A phenylalanine on one of the target's helices sat at the heart of the binding site, where side chains from the first and third helices of a 63-residue minibinder met. The target was an AraC family transcriptional regulator from Alteromonadales, possibly a single domain of it. Every structure and every judgement of binding here came from computation, not from experiment.

Target sequence: MNIHAEHFKASLDRLLVDVKLEKVAFHQIQLDRELKIFCESFNLLSTLKPSSDDGFESSASILLDSYQVPLLVSKTEAGYYRLISGLLTFQKLCKIYTVNDKSLVPCLVLPRRPNKEILRLLILNDLVRPLLKQFVDVTGDTITQTLSTLFTSVANPSVFNSPQWQSLFPMIKTKTQLCEWLHISTKTVKLK

Starting binder: MKLEEFAERFYELAKQLAPQAEGEFEELFEEYKRKVREEPGQAALIFHDFVTRLARGVRRARQ

Predicted starting complex, target first:
Amino acid sequence: MNIHAEHFKASLDRLLVDVKLEKVAFHQIQLDRELKIFCESFNLLSTLKPSSDDGFESSASILLDSYQVPLLVSKTEAGYYRLISGLLTFQKLCKIYTVNDKSLVPCLVLPRRPNKEILRLLILNDLVRPLLKQFVDVTGDTITQTLSTLFTSVANPSVFNSPQWQSLFPMIKTKTQLCEWLHISTKTVKLK
Amino acid sequence: MKLEEFAERFYELAKQLAPQAEGEFEELFEEYKRKVREEPGQAALIFHDFVTRLARGVRRARQ
């Protein structure tokens, strides 16, 4: 199954036509199954309990973050919401709200759950793409070195054929698809 | 791949890109490991902060 950047954009645009900004009670938000699976693969979800009162980041700062980058959710028929994007903000909100908290948080609400392929790309755009971009944007031609260091080993010297890559990016199988996703020139990438 | 392995690979990447700042990256990696051990429920936040600080250090060292 191949997705080009143009097809992903068109699919996302159709999905977003009916998106609404709503304030949603915190206790109604649960992780989407695909997000939960992704987090378990990375061991990110040992717990989602609020941390103890550490005071490192103020409640006001956390709330400001939630308004600057609203959570992306889909509404279920049972009346609760499935978190798709904004995991880091959601984890910060867990520091200030209890599991039964009725406090309202701003969400972009999709009227229906995206298909699995779109969900995975939204998750990757939220949690992975920003990290890769930080190192790709470093001076020089660092993308090949970045991907090789992160995703290859002696046993698996090809990025696109590595089990780790295929598990995370089943929709990104070629250099062209990768460059479209990262918005970089194929000339800068020397992957075999 | 588990988060710990990714953290190690980002640490190795930072050292490859800016070996002159290896001491800074080592301190960041030890802090990352300590924070995750202390607050495993915040692992995603701690990991993203670690990677962000590594990238910032690389950019600083290479300018």
């Amino acid at each position: 199954m191949n997705i080009h950047a143009e097809h992903f954009k068109a699919s996302l645009d159709r999905l977003l036509v009916d998106v609404k900004l709503e304030k949603v009670a915190f206790h109604q938000i649960q992780l989407d199954r695909e997000l939960k699976i992704f987090c378990e693969s990375f061991n990110l979800l040992s717990t989602l309990k609020p941390s103890s009162d550490d005071g490192f980041e103020s409640s006001a700062s956390i709330l400001l973050d939630s308004y600057q980058v609203p959570l992306l959710v889909s509404k279920t028929e049972a009346g609760y919401y499935r978190l798709i994007s904004g995991l880091l903000t959601f984890q910060k909100l867990c520091k200030i709200y209890t599991v039964n908290d009725k406090s309202l948080v701003p969400c972009l609400v999709l009227p229906r759950r995206p298909n699995k392929e779109i969900l995975r790309l939204l998750i990757l755009n939220d949690l992975v793409r920003p990290l890769l971009k930080q190192f790709v944007d470093v001076t020089g031609d660092t993308i090949t070195q970045t991907l090789s260091t992160l995703f290859t080993s002696v046993a698996n010297p090809s990025v696109f054929n590595s089990p780790q890559w295929q598990s995370l990016f089943p929709m990104i199988k070629t250099k062209t698809q990768l460059c479209e996703w990262l918005h970089i020139s194929t000339k800068t990438v020397k992957l075999k | 791949m588990k988060l710990e392995e990714f953290a190690e690979r980002f640490y190795e990447l930072a050292k490859q890109l800016a070996p002159q700042a290896e001491g800074e990256f080592e301190e960041l990696f030890e802090e990352y490991k300590r924070k995750v051990r202390e607050e495993p429920g915040q692992a995603a936040l701690i990991f993203h902060d670690f990677v962000t600080r590594l990238a910032r250090g690389v950019r600083r060292a290479r300018q």

Each variant was made from the best design so far, called the reference, and compared with it.

Arginine in place of Leu13, with histidine in place of Phe47, gave a far poorer predicted binder. On the first helix, Leu13 had rested against the target's Phe135, Gln145, Thr146 and Thr149, while Phe47 on the third had met the target's Leu131. The variant could not be placed reliably on the target. Both changes brought polar groups into hydrophobic contacts, and either could have been responsible.

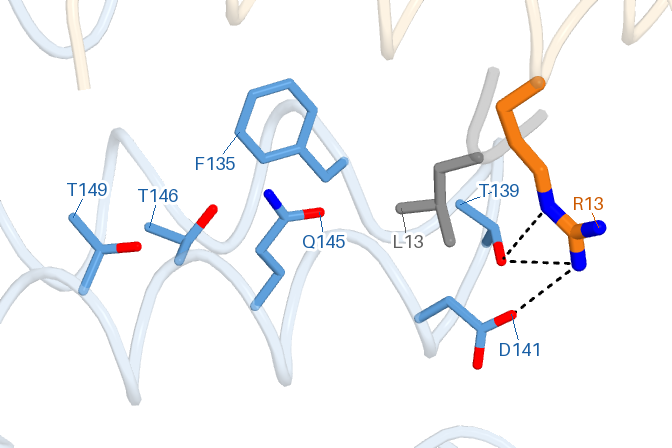
Arginine (orange) in place of binder Leu13 (gray), with target residues in blue, including Phe135, Gln145, Thr146 and Thr149. These views use one predicted model apiece and draw its polar contacts as dashes; a bond that most other predictions lack is treated as absent in the text.

Methionine in place of Phe10 made a poorer predicted binder. The ring had lain against the target's Phe135 and Leu150, and without it the binding position became uncertain. A flexible chain probably could not reproduce that broad, rigid surface.

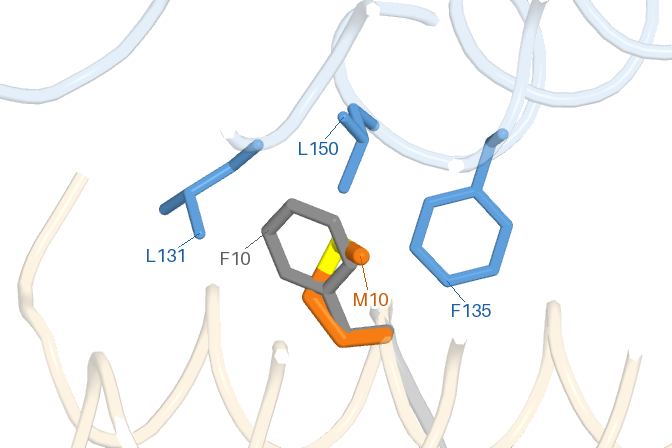
Methionine in place of binder Phe10, near target Leu131, Phe135 and Leu150.

Pairing leucine in place of Glu4 with methionine in place of Phe10 also yielded a poorer predicted binder. Glu4 had made no consistent contact with the target, and the complex was again uncertain, so the leucine evidently did not make up for the missing ring.

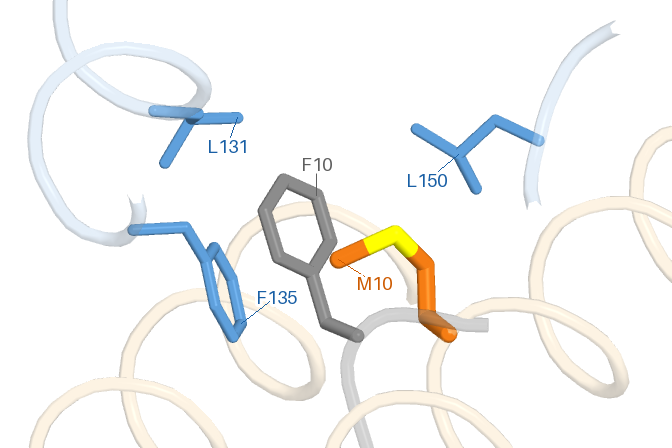
Methionine in place of binder Phe10 in the paired variant, with target Leu131, Phe135 and Leu150.

With glutamine in place of Arg9 and methionine in place of Leu13, the design was a much poorer predicted binder. Arg9 had hydrogen-bonded to the target backbone at Thr149, Leu150 and Thr152. No dependable arrangement emerged; the shorter glutamine may have missed those bonds, or methionine may have fitted badly beside the target's Phe135.

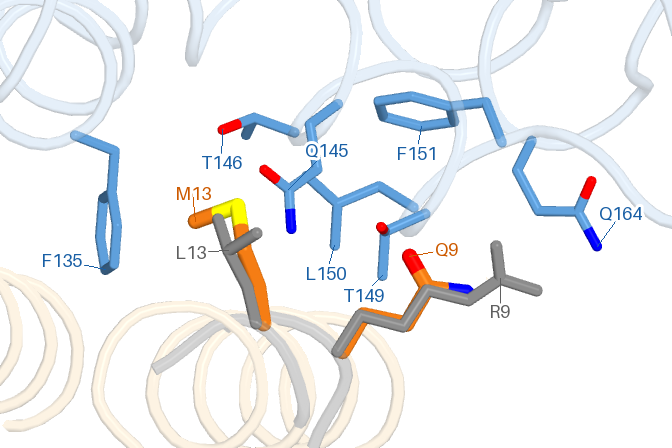
Glutamine and methionine in place of binder Arg9 and Leu13, near target Phe135, Thr149 and Leu150.

Lysine in place of Arg9, alongside isoleucine in place of Val51, produced a poorer predicted binder, with no settled position on the target. Lysine kept the charge but lacked arginine's spread of hydrogen-bond donors. Isoleucine added bulk where Val51, on the third helix, had touched the target's Leu131 and Phe135. The two effects could not be separated.

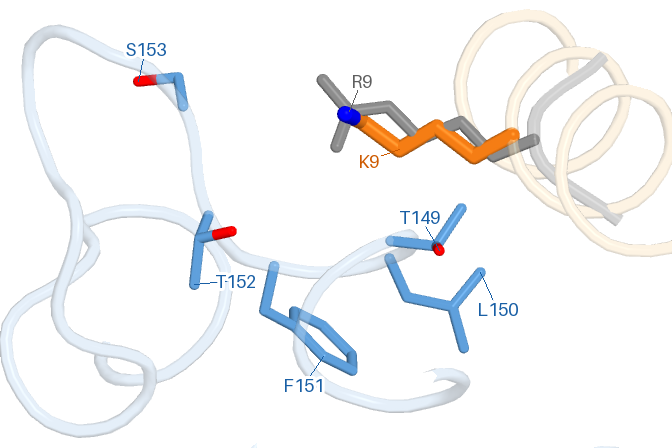
Lysine in place of binder Arg9, beside target Thr149, Leu150 and Thr152.

Histidine in place of Pro40 left a far poorer predicted binder. This proline, in the loop before the third helix, had made a backbone hydrogen bond to the target's Ser46. The variant's placement was unreliable, perhaps because proline's rigidity had helped shape the loop.

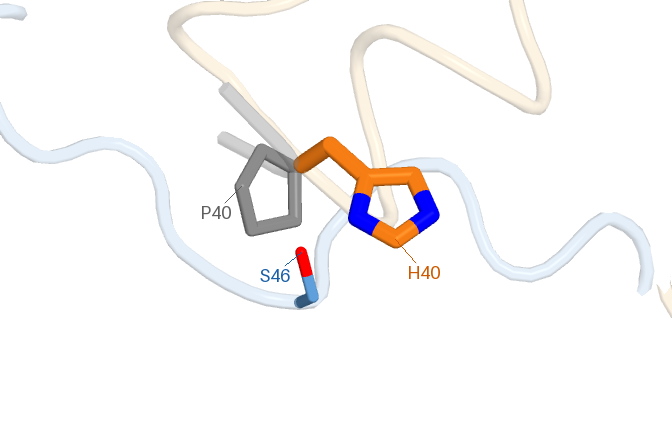
Histidine in place of binder Pro40, overlaid on the reference pose near target Ser46.

Valine in place of Leu13, with arginine in place of Gln42, gave a better predicted binder. The smaller valine kept the contacts with the target's Phe135, Thr146 and Thr149 but no longer reached Gln145. In the loop, Arg42 lay against the target's Lys95 as glutamine had, now with a like charge, and added a salt bridge to the target's Asp54. The gain could have come from that bridge, a neater fit of valine, or both. Both changes entered the reference.

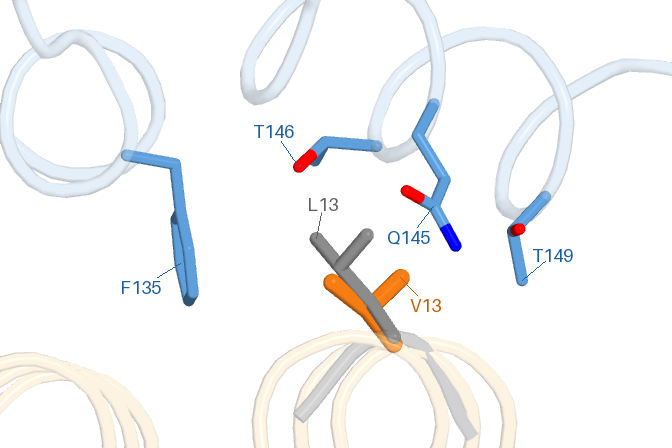
Valine in place of binder Leu13, among target Phe135, Gln145, Thr146 and Thr149.

Aspartate in place of Leu3 and lysine in place of Arg62 together made a much poorer predicted binder, whose contacts could not be trusted. Leu3 had leaned on the target's Leu44 and shared a backbone hydrogen bond with its Phe42, whereas Arg62 had only grazed the target's Thr139 and Thr142. A charge at the hydrophobic contact seemed the likelier cause, though it was not tested alone.

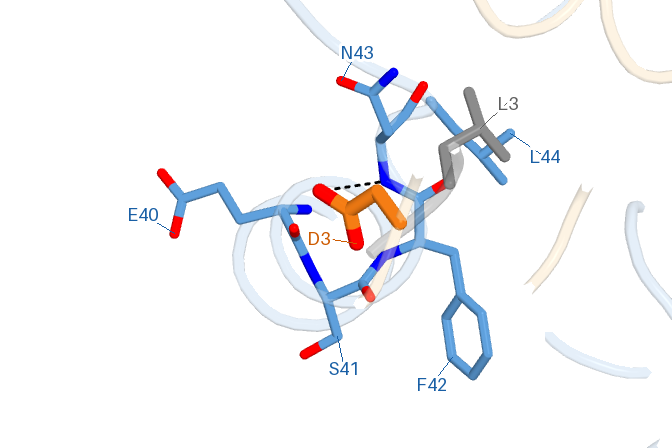
Aspartate in place of binder Leu3, near target Phe42, Asn43 and Leu44.

The variant with arginine in place of Lys35 was a poorer predicted binder. Lys35, on the second helix, had no stable target contact, and arginine only brushed the target's Phe56. Elsewhere, the binder's Arg9 lost its hydrogen bond to the backbone of target Thr149. That may have mattered, but the contacts did not explain how it arose.

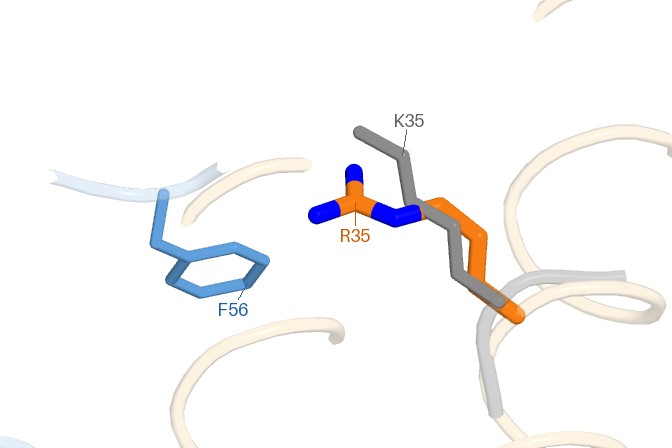
Arginine in place of binder Lys35, with target Phe56.

Glutamine in place of Leu17 resulted in a far poorer predicted binder. Leucine had covered the target's Phe135 and Thr142 from the first helix, and no clear binding position survived its replacement. A polar amide was presumably a bad partner for the aromatic ring.

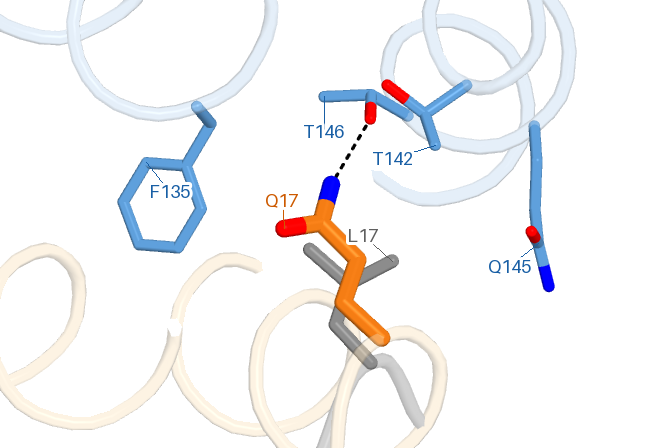
Glutamine in place of binder Leu17, near target Phe135 and Thr142.

Glycine in place of Leu45 likewise made a far poorer predicted binder, with an uncertain complex. The binder's leucine had nestled against the target's Leu88 and Lys92. Glycine offered no side chain to do so, and may also have loosened the third helix.

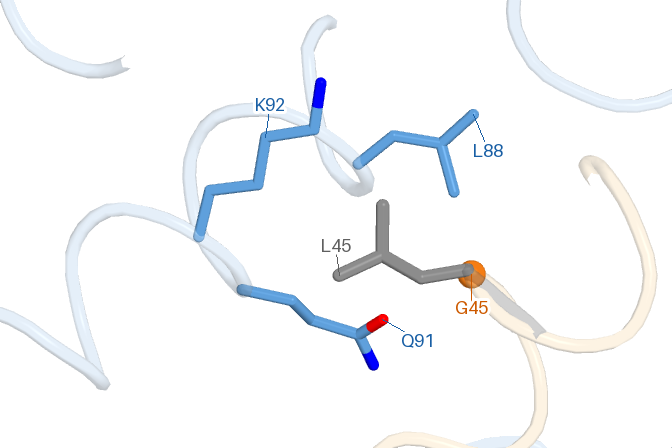
Glycine in place of binder Leu45, overlaid on the reference pose beside target Leu88, Gln91 and Lys92.

With methionine in place of Ala44, the design became a better predicted binder. From the start of the third helix, alanine had reached only the target's Leu44; methionine kept that contact and extended to the target's Leu88. The longer nonpolar chain probably filled spare room between the leucines. This variant became the reference.

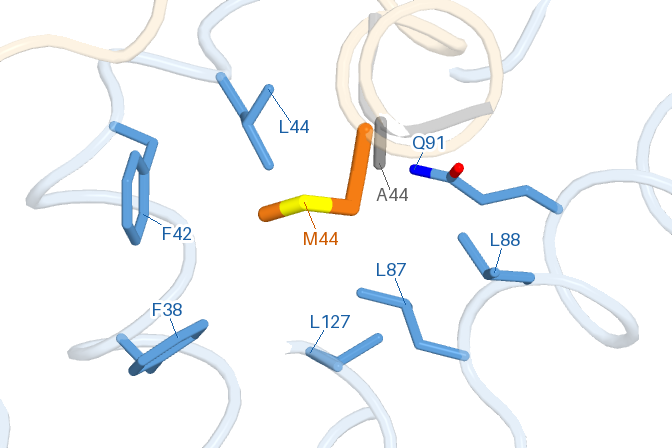
Methionine in place of binder Ala44, among target Leu44, Leu88 and Leu127.

Methionine in place of Glu39, combined with glutamate in place of Met44, gave a much poorer predicted binder that could not be positioned with confidence. The loop's Glu39 had sat near the target's Asp54, so removing its charge might have eased a repulsion. Any such benefit was plausibly outweighed by putting a carboxylate between the target's Leu44 and Leu88, although neither change was isolated.

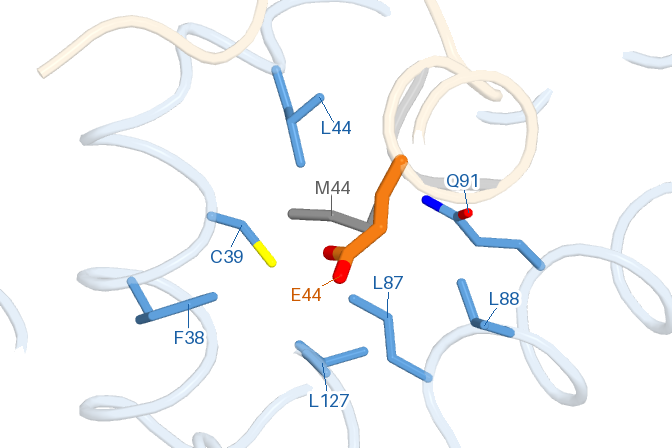
Glutamate in place of binder Met44, overlaid on the reference pose among target Leu44, Leu88 and Leu127.

A variant carrying methionine in place of Phe6 and threonine in place of Pro40 was a far poorer predicted binder. Phe6 had joined the target's Phe42 and Phe151 in an aromatic cluster, while Pro40 by then only skimmed the target's Ser46. With no reliable complex to inspect, the lost ring and a more flexible loop both remained possible causes.

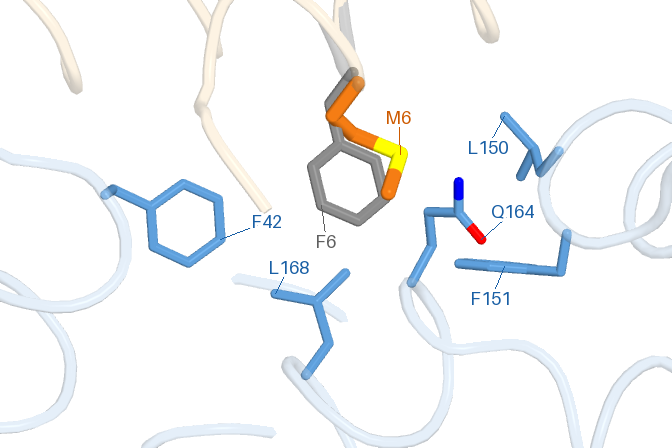
Methionine in place of binder Phe6, near target Phe42, Leu150 and Phe151.

Leucine in place of Phe10 produced a much poorer predicted binder. The ring's contacts with the target's Phe135 and Leu150 gave way to an unresolved interface. Taken with the earlier methionine, this suggested that hydrophobicity alone was insufficient here, and that the ring's size or flatness mattered.

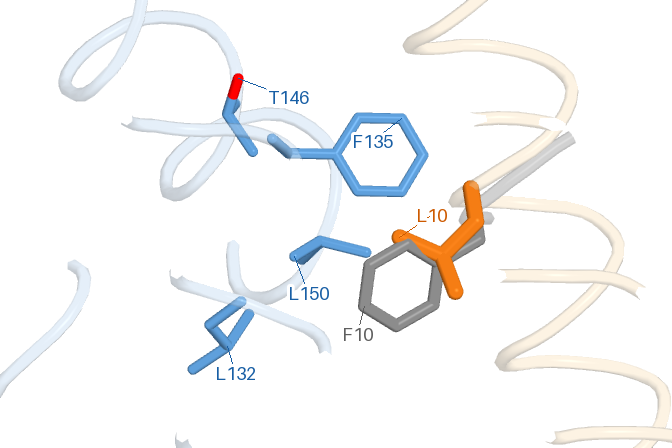
Leucine in place of binder Phe10, beside target Leu132, Phe135 and Leu150.

Lysine in place of Val13, with asparagine in place of Leu17, yielded a far poorer predicted binder without a credible placement. Both original side chains had lain over the target's Phe135 and nearby threonines. The result fitted the earlier variants with a charge at binder position 13 or an amide at 17, suggesting that this patch preferred nonpolar cover.

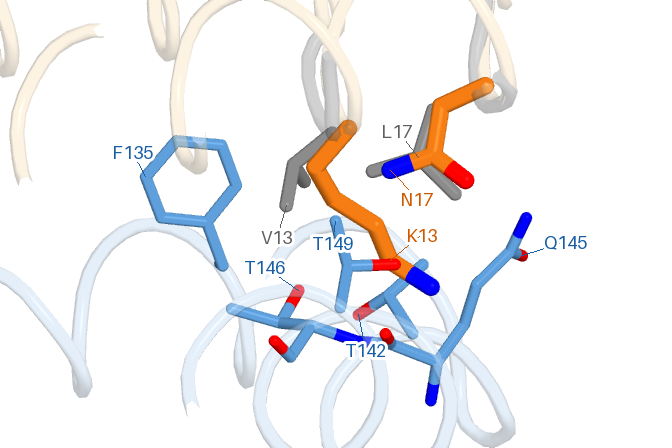
Lysine and asparagine in place of binder Val13 and Leu17, overlaid on the reference pose near target Phe135, Thr142 and Thr146.

Glutamate in place of Gly41, with isoleucine in place of Phe47, made a better predicted binder, and both changes were kept. The loop glycine had lightly touched the target's Thr47, Leu48 and Gln91; glutamate just as lightly touched its Leu45, Ser51 and Gln91. Isoleucine gave up Phe47's contact with target Leu131 and found no steady replacement. Elsewhere, the binder's Phe10, Met1 and Leu17 gained contacts with the target's Leu131, Phe151 and Gln145, respectively, while the binder's Thr52 lost its hydrogen bond and packing with target Gln134. The new side chains' own contacts did not explain the gain, which may have reflected a resettling of the first helix.

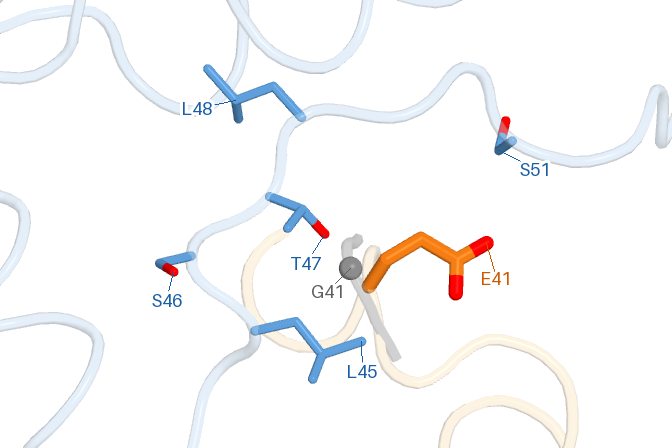
Glutamate in place of binder Gly41, near target Leu45, Thr47, Leu48 and Ser51.

That variant was the best overall, a far better predicted binder than the start, with a confidently modelled interface. It carried Val13, Glu41, Arg42, Met44 and Ile47.

Final binder: MKLEEFAERFYEVAKQLAPQAEGEFEELFEEYKRKVREEPERAMLIIHDFVTRLARGVRRARQ

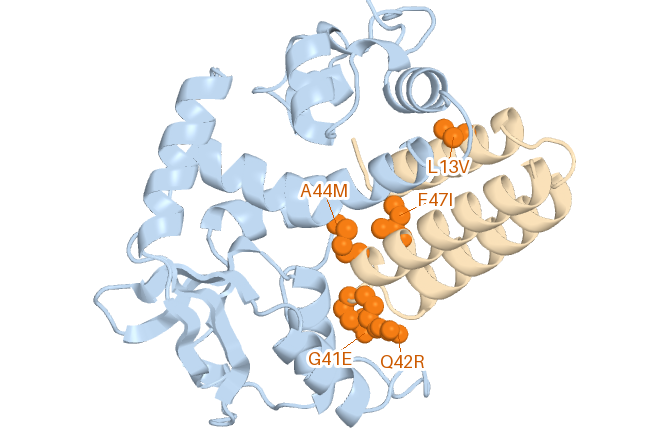
The final complex, with the target pale blue, the binder pale orange and side chains that differ from the start as orange spheres.

The predictions favored nonpolar cover for the target's Phe135 and its neighbours: an aromatic ring at binder position 10, a compact side chain such as valine at 13, and leucine at 17, supported by Val51 and Ala55. They also favored designs that kept the binder's Leu3 and Phe6 against target Phe42, and its Arg9 bonded to the target backbone at Leu150 and Thr152. Around the target's Leu88, they preferred methionine at binder position 44 and leucine at 45, with proline retained at 40 in the preceding loop. Glu41, Arg42 and Ile47 arrived only in paired changes and were not among the final interface's main contacts, so their individual value remained unknown. The changes to avoid, by these predictions, were those that put charged or polar groups on the hydrophobic patches, removed the first helix's contacting rings, or stripped away a packed side chain.